# Mutating a minibinder against a bacterial Nudix hydrolase

The target is a bacterial Nudix hydrolase domain-containing protein. Its binding site combines a hydrophobic strand surface (leucine, valine and phenylalanines) with several surrounding loops. All structures and binding outcomes here are computational predictions, and none has been measured.

Target sequence: MKEASLSIVEDVENGRYLMIRNHRGINKGCLNFPGGKKEPGEDMRACVIRETFEETGITVKNPVEVGYIEFPTMDFYVHVFKSTEFSGKLTPRAEEVDVFWQDKNAVPYDRMRAADKDFLPLILSGRYVKRRYFYTSDFQVERIEDIDD

Starting binder sequence: SYDPVDYPEGELPDVVKEKIKEVYELLKELGGLYPEPYEKYLKDYIRFVEAYKNGEKTAEEVIFALQALAYYVRKTIEEIKRQ

Predicted starting complex, target first:
């Protein structure tokens, strides 16, 4: 089982989100928020802080979990965090990503993966989302399930 | 960025080989149980293996595809055995 973080960083004063464009891997050319897989012994809050800094140079404070997403076909689990407190300068990990500030009213969902297009608008509207997405072999969503506690 | 593909250090072609073998064994098991789902999944399996060999898909894309296929074949086998 693999766990990962997804880091929504909002610059509230300027109405924008910290976003990345992937240069490598399965998501090459796709846009998303910063994030990555947890390391052994790391909790998910530590993971989201570390991954945000490594990819973007931004140190987030007080990240709050705003969603939990399962990908059963991939044995893969994502904890979504949101932060409005942060410091640092954009210092992209240039071989892996481009980093940019995105106007929060113009998030480019059409440049994202199928599941992300579904759960991100809900999370960004203020809903806590707990869902399971079943990807096909062609990277499309076959089925969506709400997860009950 | 979060990436659902499992990338063992430095060995993507070996991971592809392992996924090819895993799906092959699952398809053999399914084919002994139920011919119609077997034919559908076999067609998808061949498509992804050939796409890798022809360079039409990257190792990452094929690993993703075969992992998803393994999941669905395994669930079909479990469903048949539960009856």
């Amino acid at each position: 089982m693999k766990e990962a973080s997804l880091s929504i960083v909002e610059d509230v004063e300027n109405g924008r989100y910290l976003m990345i464009r992937n240069h490598r891997g399965i998501n090459k050319g796709c846009l998303n928020f910063p994030g990555g897989k947890k390391e052994p012994g790391e909790d998910m809050r530590a993971c989201v802080i570390r991954e945000t800094f490594e990819e973007t140079g931004i140190t987030v404070k007080n990240p709050v979990e705003v969603g939990y997403i399962e990908f059963p076909t991939m044995d893969f689990y994502v904890h979504v965090f949101k932060s409005t407190e942060f410091s640092g300068k954009l210092t992209p990990r240039a071989e892996e990503v481009d980093v940019f500030w995105q106007d929060k009213n113009a998030v480019p969902y059409d440049r994202m993966r199928a599941a992300d297009k579904d759960f991100l608008p809900l999370i960004l509207s203020g809903r806590y989302v707990k869902r399971r997405y079943f990807y096909t072999s062609d990277f499309q969503v076959e089925r969506i399930e709400d997860i009950d506690d | 960025s979060y990436d659902p593909v499992d990338y063992p250090e430095g060995e993507l072609p070996d991971v592809v080989k392992e996924k090819i073998k895993e799906v092959y064994e699952l398809l053999k098991e399914l084919g002994g149980l139920y011919p119609e789902p077997y034919e559908k999944y076999l067609k998808d399996y061949i498509r992804f293996v050939e796409a890798y060999k022809n360079g039409e898909k990257t190792a990452e894309e094929v690993i993703f595809a075969l992992q998803a296929l393994a999941y669905y074949v395994r669930k079909t086998i479990e469903e048949i055995k539960r009856q």

The 83-residue binder meets the site through its N-terminal loop, helix 2 and helix 3. Each round mutates the parent, meaning the best design so far.

## Round 1: R47Y, A68P

Binder Arg47, in helix 2, forms a salt bridge with target Asp138, while Ala68, in helix 3, rests against target Ser137. Against the parent, the pair is predicted to lose heavily on binding. Tyr47 finds no steady partner, although Pro68 reaches additional target residues. Both the broken salt bridge and proline's tendency to distort helices may contribute. The starting design remains the parent.

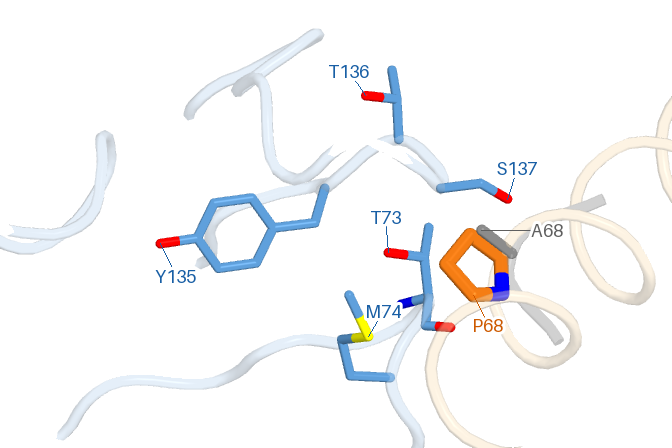
A68P near target Thr73, Met74 and Ser137, with the old side chain gray, the new one orange and target residues blue. Throughout, dashed lines are the polar contacts of just the one model drawn; the text follows the consensus of the predictions, so the two can differ.

## Round 2: P4E, E61L, Y72H

Binder Pro4 lies against target Met74 and Phe76, and Glu61 against Ile26. In helix 3, binder Tyr72 contacts target Thr73 and Tyr135, hydrogen-bonding to the latter's backbone. These mutations are expected to be very detrimental to binding and are discarded. The complex cannot be modelled reliably, so contacts offer no explanation.

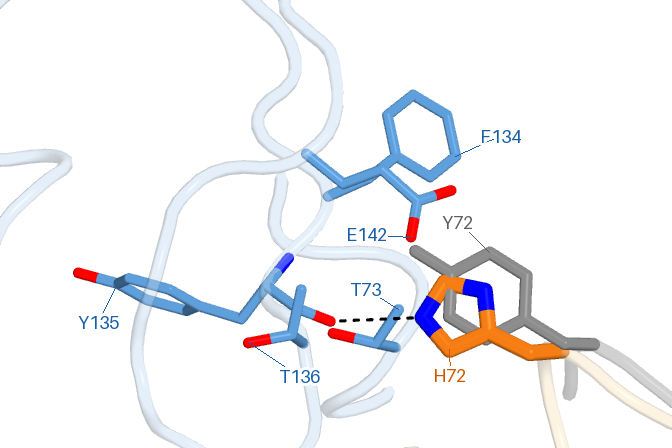
Y72H near target Thr73, Tyr135 and Glu142.

## Round 3: F48H, V73I

Binder Phe48, in helix 2, touches target Ser137, whereas Val73, in helix 3, has no stable target contact. The predicted effect is stronger binding, and this design becomes the parent. His48 keeps the packing and adds a hydrogen bond to target Ser137, while Ile73 stays off the interface. A polar ring plausibly suits the serine, though neither mutation is tested alone here.

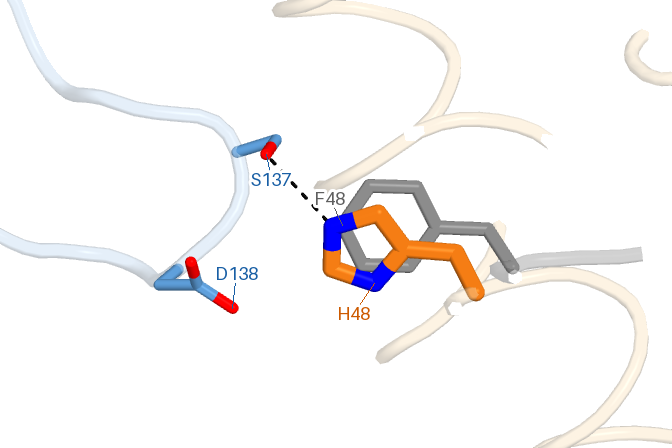
F48H near target Ser137 and Asp138.

## Round 4: D3N, E60D, F64D

Binder Asp3 hydrogen-bonds with target Ile26 and Lys37. In helix 3, Glu60 contacts target Gly25 and Ile26, and Phe64 sits among target Ile26, Met74, Tyr135 and Phe139. The mutant is predicted to bind far worse and is dropped. The binder shifts, Asn3 and Asp60 disengage, and Asp64 retains only target Met74 and Phe139. A carboxylate probably suits this hydrophobic patch poorly.

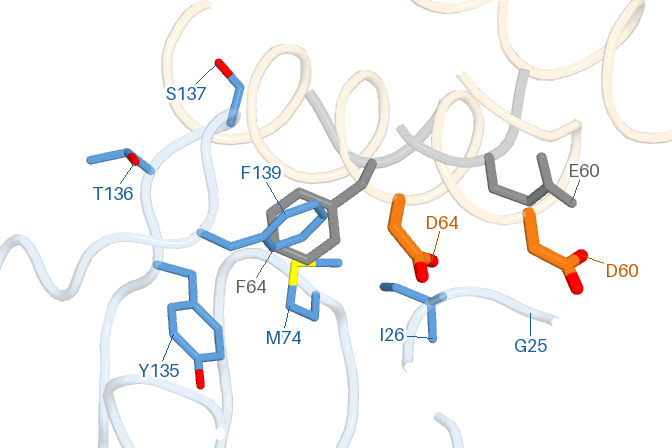
F64D and E60D near target Ile26, Met74 and Phe139.

## Round 5: Y2F, F64Y

Binder Tyr2 packs against target Leu6, Phe71, Phe76 and Val78 and hydrogen-bonds to Asp116; binder Phe64 occupies its hydrophobic patch. The computed call is sharply weakened binding, so the parent stays. Phe2, lacking the hydroxyl, loses target Asp116 and settles beside Ala4, Gly35 and Gly36. Tyr64 gains a hydrogen bond to the target Thr136 backbone but leaves Ile26 and Tyr135. Either displaced ring could be responsible.

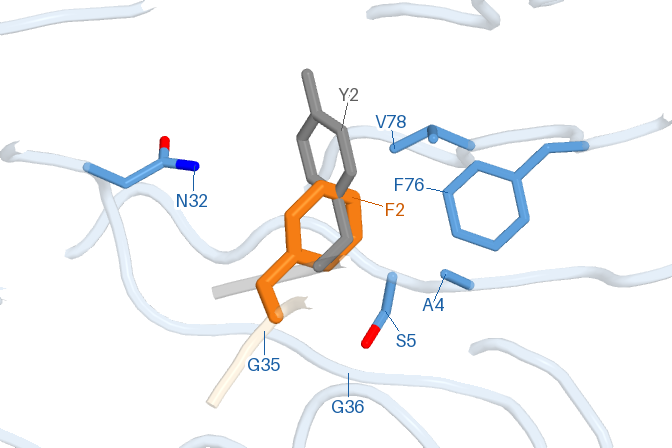
Y2F near target Ala4, Gly35, Phe76 and Val78.

## Round 6: S1T, E60W, A68E

Binder Ser1 touches target Ile20 and hydrogen-bonds through its backbone to Gly35 and Glu55. Binder Glu60 and Ala68 contact target Ile26 and Ser137, respectively. Together the mutations greatly lower predicted affinity and are not retained. Thr1 preserves the contacts of Ser1, but the binder shifts, with Trp60 reaching target Met74 and Phe139. Glu68 approaches target Glu142, suggesting charge repulsion.

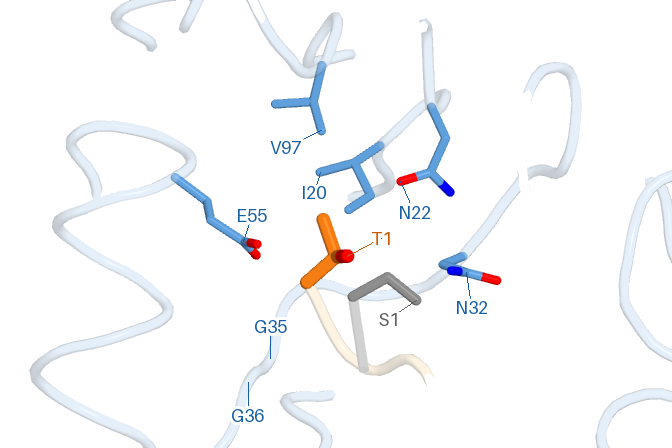
S1T near target Ile20, Gly35 and Glu55.

## Round 7: D3L, E60V

Binder Asp3 and Glu60 both contact target Ile26, with Asp3 also bonding to its backbone. This pair loses by a wide margin on predicted binding, and the parent is kept. Leu3 packs against target Ile26, Phe76 and Phe139 without the former hydrogen bonds, and Val60 loses target Gly25. Hydrophobic contact apparently fails to replace the polar anchoring.

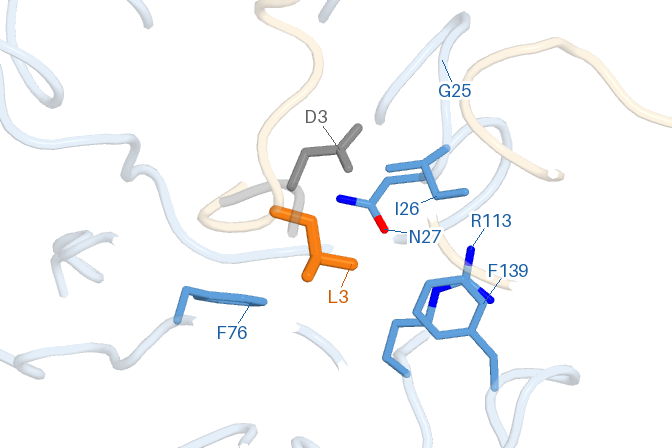
D3L near target Ile26, Phe76 and Phe139.

## Round 8: F64M, Q67L

Binder Phe64 and Gln67, a helical turn apart, both touch target Met74, and Gln67 hydrogen-bonds to its backbone. The pair is predicted to be highly detrimental and is set aside. Met64 trades target Tyr135 for Ser137, and the Leu67 side chain cannot hydrogen-bond. These losses may outweigh new polar contacts from binder Lys40, Tyr41 and Asp44.

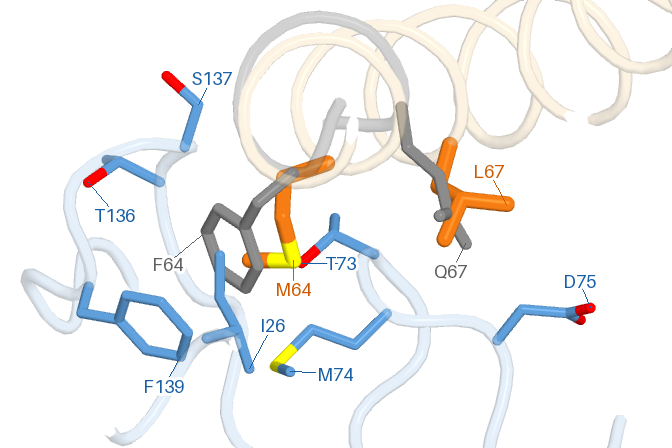
F64M and Q67L near target Ile26, Met74 and Phe139.

## Round 9: D3N, E60R, Y71K

Binder Asp3 and Glu60 flank target Ile26, while Tyr71, in helix 3, covers target Pro72, Thr73 and Phe134. The predicted effect is much weaker binding, leaving the parent unchanged. Asn3 only grazes the target, and Arg60 loses target Ile26. Lys71 pairs with target Asp75 but gives up Pro72 and Phe134. That salt bridge seems insufficient to offset the combined losses.

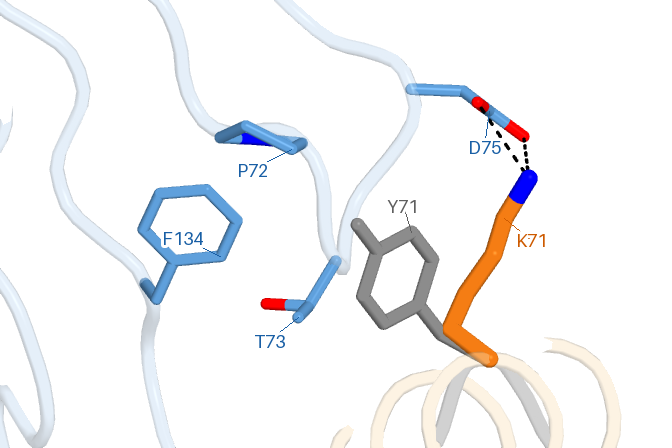
Y71K near target Pro72, Thr73, Asp75 and Phe134.

## Round 10: Y2F, Y72L

Binder Tyr2 and Tyr72 each combine packing with a hydrogen bond, to target Asp116 and the Tyr135 backbone, respectively. The mutant is expected to bind much worse and is dropped. Phe2 packs only against target Leu6, and Leu72 only against Thr73. Both sites may need a ring with a hydroxyl.

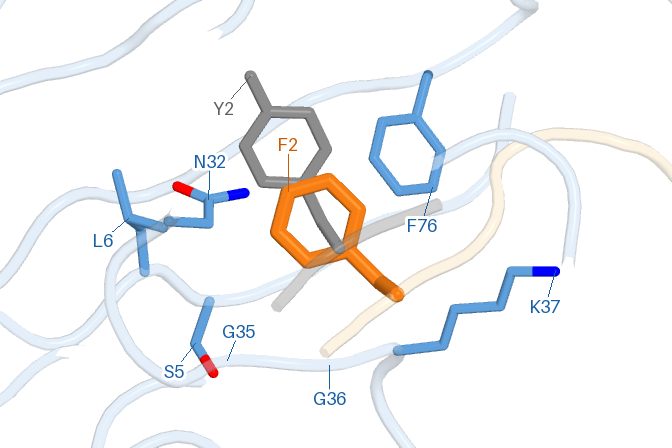
Y2F near target Leu6, Gly35 and Phe76.

## Round 11: Y2W, H48F, F64Y

Binder Tyr2 and Phe64 fill their hydrophobic sites, and His48 bonds to target Ser137. The computed call is greatly weakened binding, so the parent stands. Trp2 makes no lasting contact, perhaps because it is too bulky. Phe48 loses the hydrogen bond, and Tyr64 bonds to target Lys37 while leaving Tyr135 and Phe139.

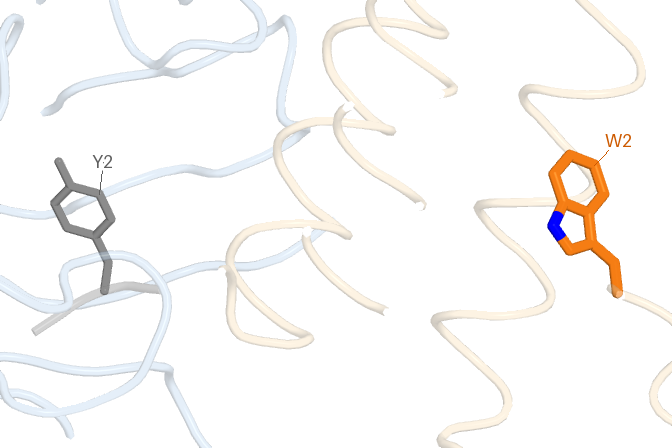
Y2W with the old binder overlaid on the new pose, where no target residue is close enough to draw.

## Round 12: R47Y, F64I

Binder Arg47 pairs with target Asp138, and Phe64 reaches across to target Tyr135. These mutations steeply lower predicted affinity and are discarded. Tyr47 again lacks a partner, and Ile64 keeps the hydrophobic patch except for target Tyr135. Hydrophobicity alone may not replace the phenyl ring, although the lost salt bridge could also explain the result.

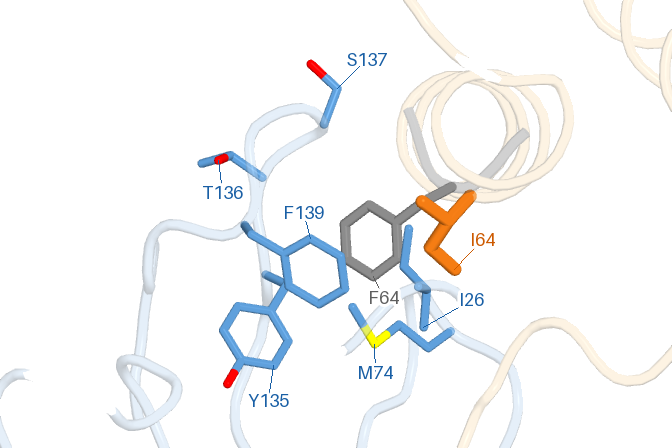
F64I near target Ile26, Met74, Tyr135 and Phe139.

## Round 13: D6F, Q67K, Y72M

In the N-terminal loop, binder Asp6 forms a salt bridge with target Lys2. Binder Gln67 and Tyr72 bond to the backbones of target Met74 and Tyr135. The mutant is expected to lose substantially on binding and is not kept. Phe6 disengages, Lys67 makes only marginal contact, and Met72 moves to target Glu142. Losing these polar anchors may explain why the binder shifts and Ser1 loses its backbone bonds.

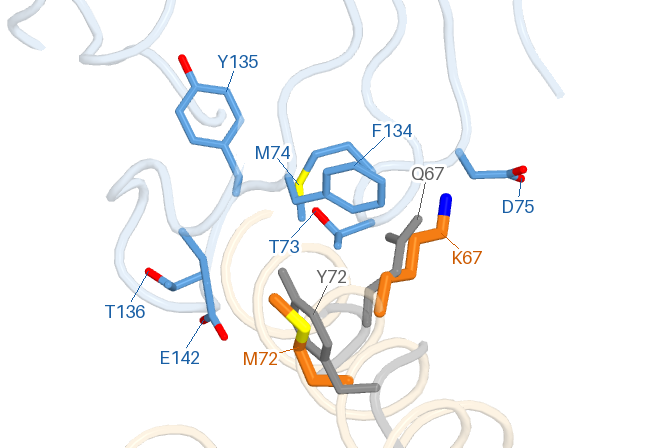
Y72M and Q67K near target Thr73, Met74, Tyr135 and Glu142.

## Round 14: R47N, L69H

Binder Arg47 pairs with target Asp138, and Leu69, in helix 3, leans on target Ser137. The pair is predicted to be very detrimental, and the parent is retained. Short, neutral Asn47 has no steady partner, and His69 only brushes the serine. As with R47Y, the lost salt bridge is a plausible cause.

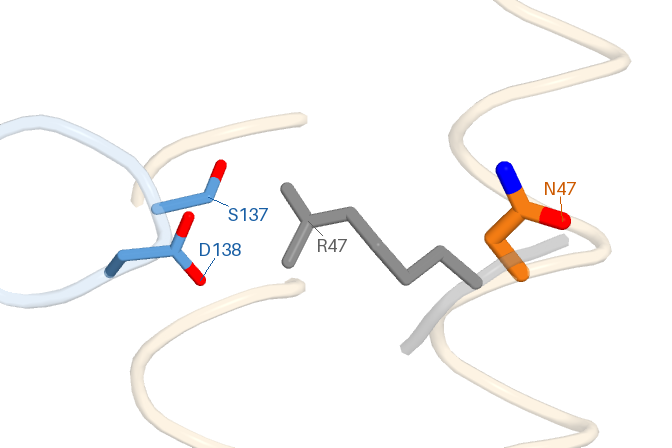
R47N near target Ser137 and Asp138.

## Round 15: Y34N, Y41F, D44E

Binder Tyr34 lies in a loop, and Tyr41 and Asp44 in helix 2; none steadily contacts the target. The expected effect is stronger binding, and this design becomes the parent. Glu44 hydrogen-bonds to target Ser137, presumably helped by its extra methylene, while binder Leu69 loses contact with that serine. Asn34 and Phe41 remain off the interface, though they could contribute indirectly.

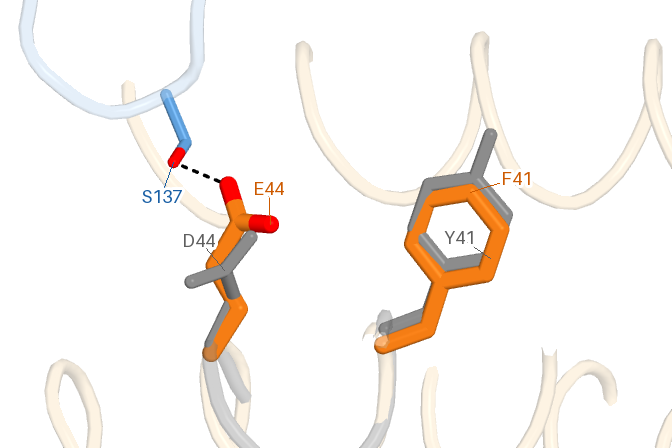
D44E and Y41F with target Ser137.

## Round 16: D3E, V5A, A68M

Binder Asp3 and Val5 both touch target Ile26 and bond through their backbones to Lys37, while binder Ala68 meets target Ser137. The mutant is predicted to bind worse and is dropped. Glu3 and Ala5 both disengage. Met68 spreads across target Thr73, Met74, Thr136, Ser137 and Phe139, apparently without compensating for the loosened loop.

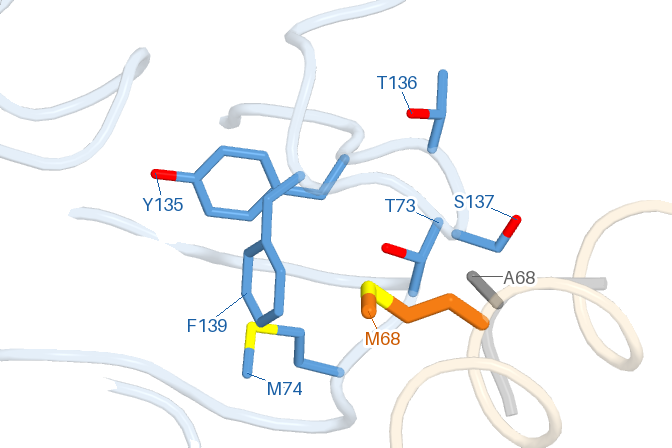
A68M near target Thr73, Met74, Ser137 and Phe139.

## Final design and target preferences

The best design comes from round 15 and carries Y34N, Y41F, D44E, F48H and V73I. It is predicted to bind far better than the starting design, with a confidently modelled interface.

Final binder sequence: SYDPVDYPEGELPDVVKEKIKEVYELLKELGGLNPEPYEKFLKEYIRHVEAYKNGEKTAEEVIFALQALAYYIRKTIEEIKRQ

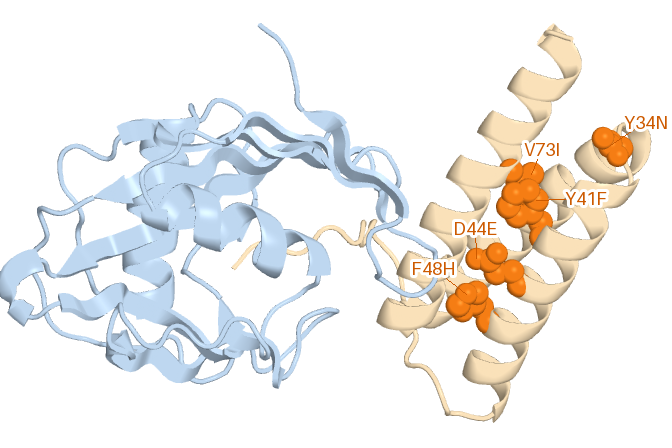
The final complex, with the target pale blue, the binder pale orange and side chains that differ from the start as orange spheres.

Because mutations are always combined, preferences at individual positions are inferences. In the binder's N-terminal loop, the predictions favor Tyr2, whose ring meets the hydrophobic strands while its hydroxyl can reach target Asp116. They also favor Asp3 beside target Ile26, with backbone bonds from binder Ser1 and Val5 securing the loop.

Helix 2 appears best served by polar side chains: positive Arg47 opposite target Asp138, and Glu44 and His48 hydrogen-bonding to target Ser137. In helix 3, the predictions favor Phe64 in the hydrophobic patch, Glu60 against target Ile26, Gln67 for the target Met74 backbone, a small residue at 68, and tyrosines at 71 and 72 for packing and, at 72, hydrogen bonding.

The predictions disfavor replacing these aromatic anchors even conservatively, removing the charge at binder position 47, placing acids at 64 or 68, and trading established hydrogen bonds for extra hydrophobic contact.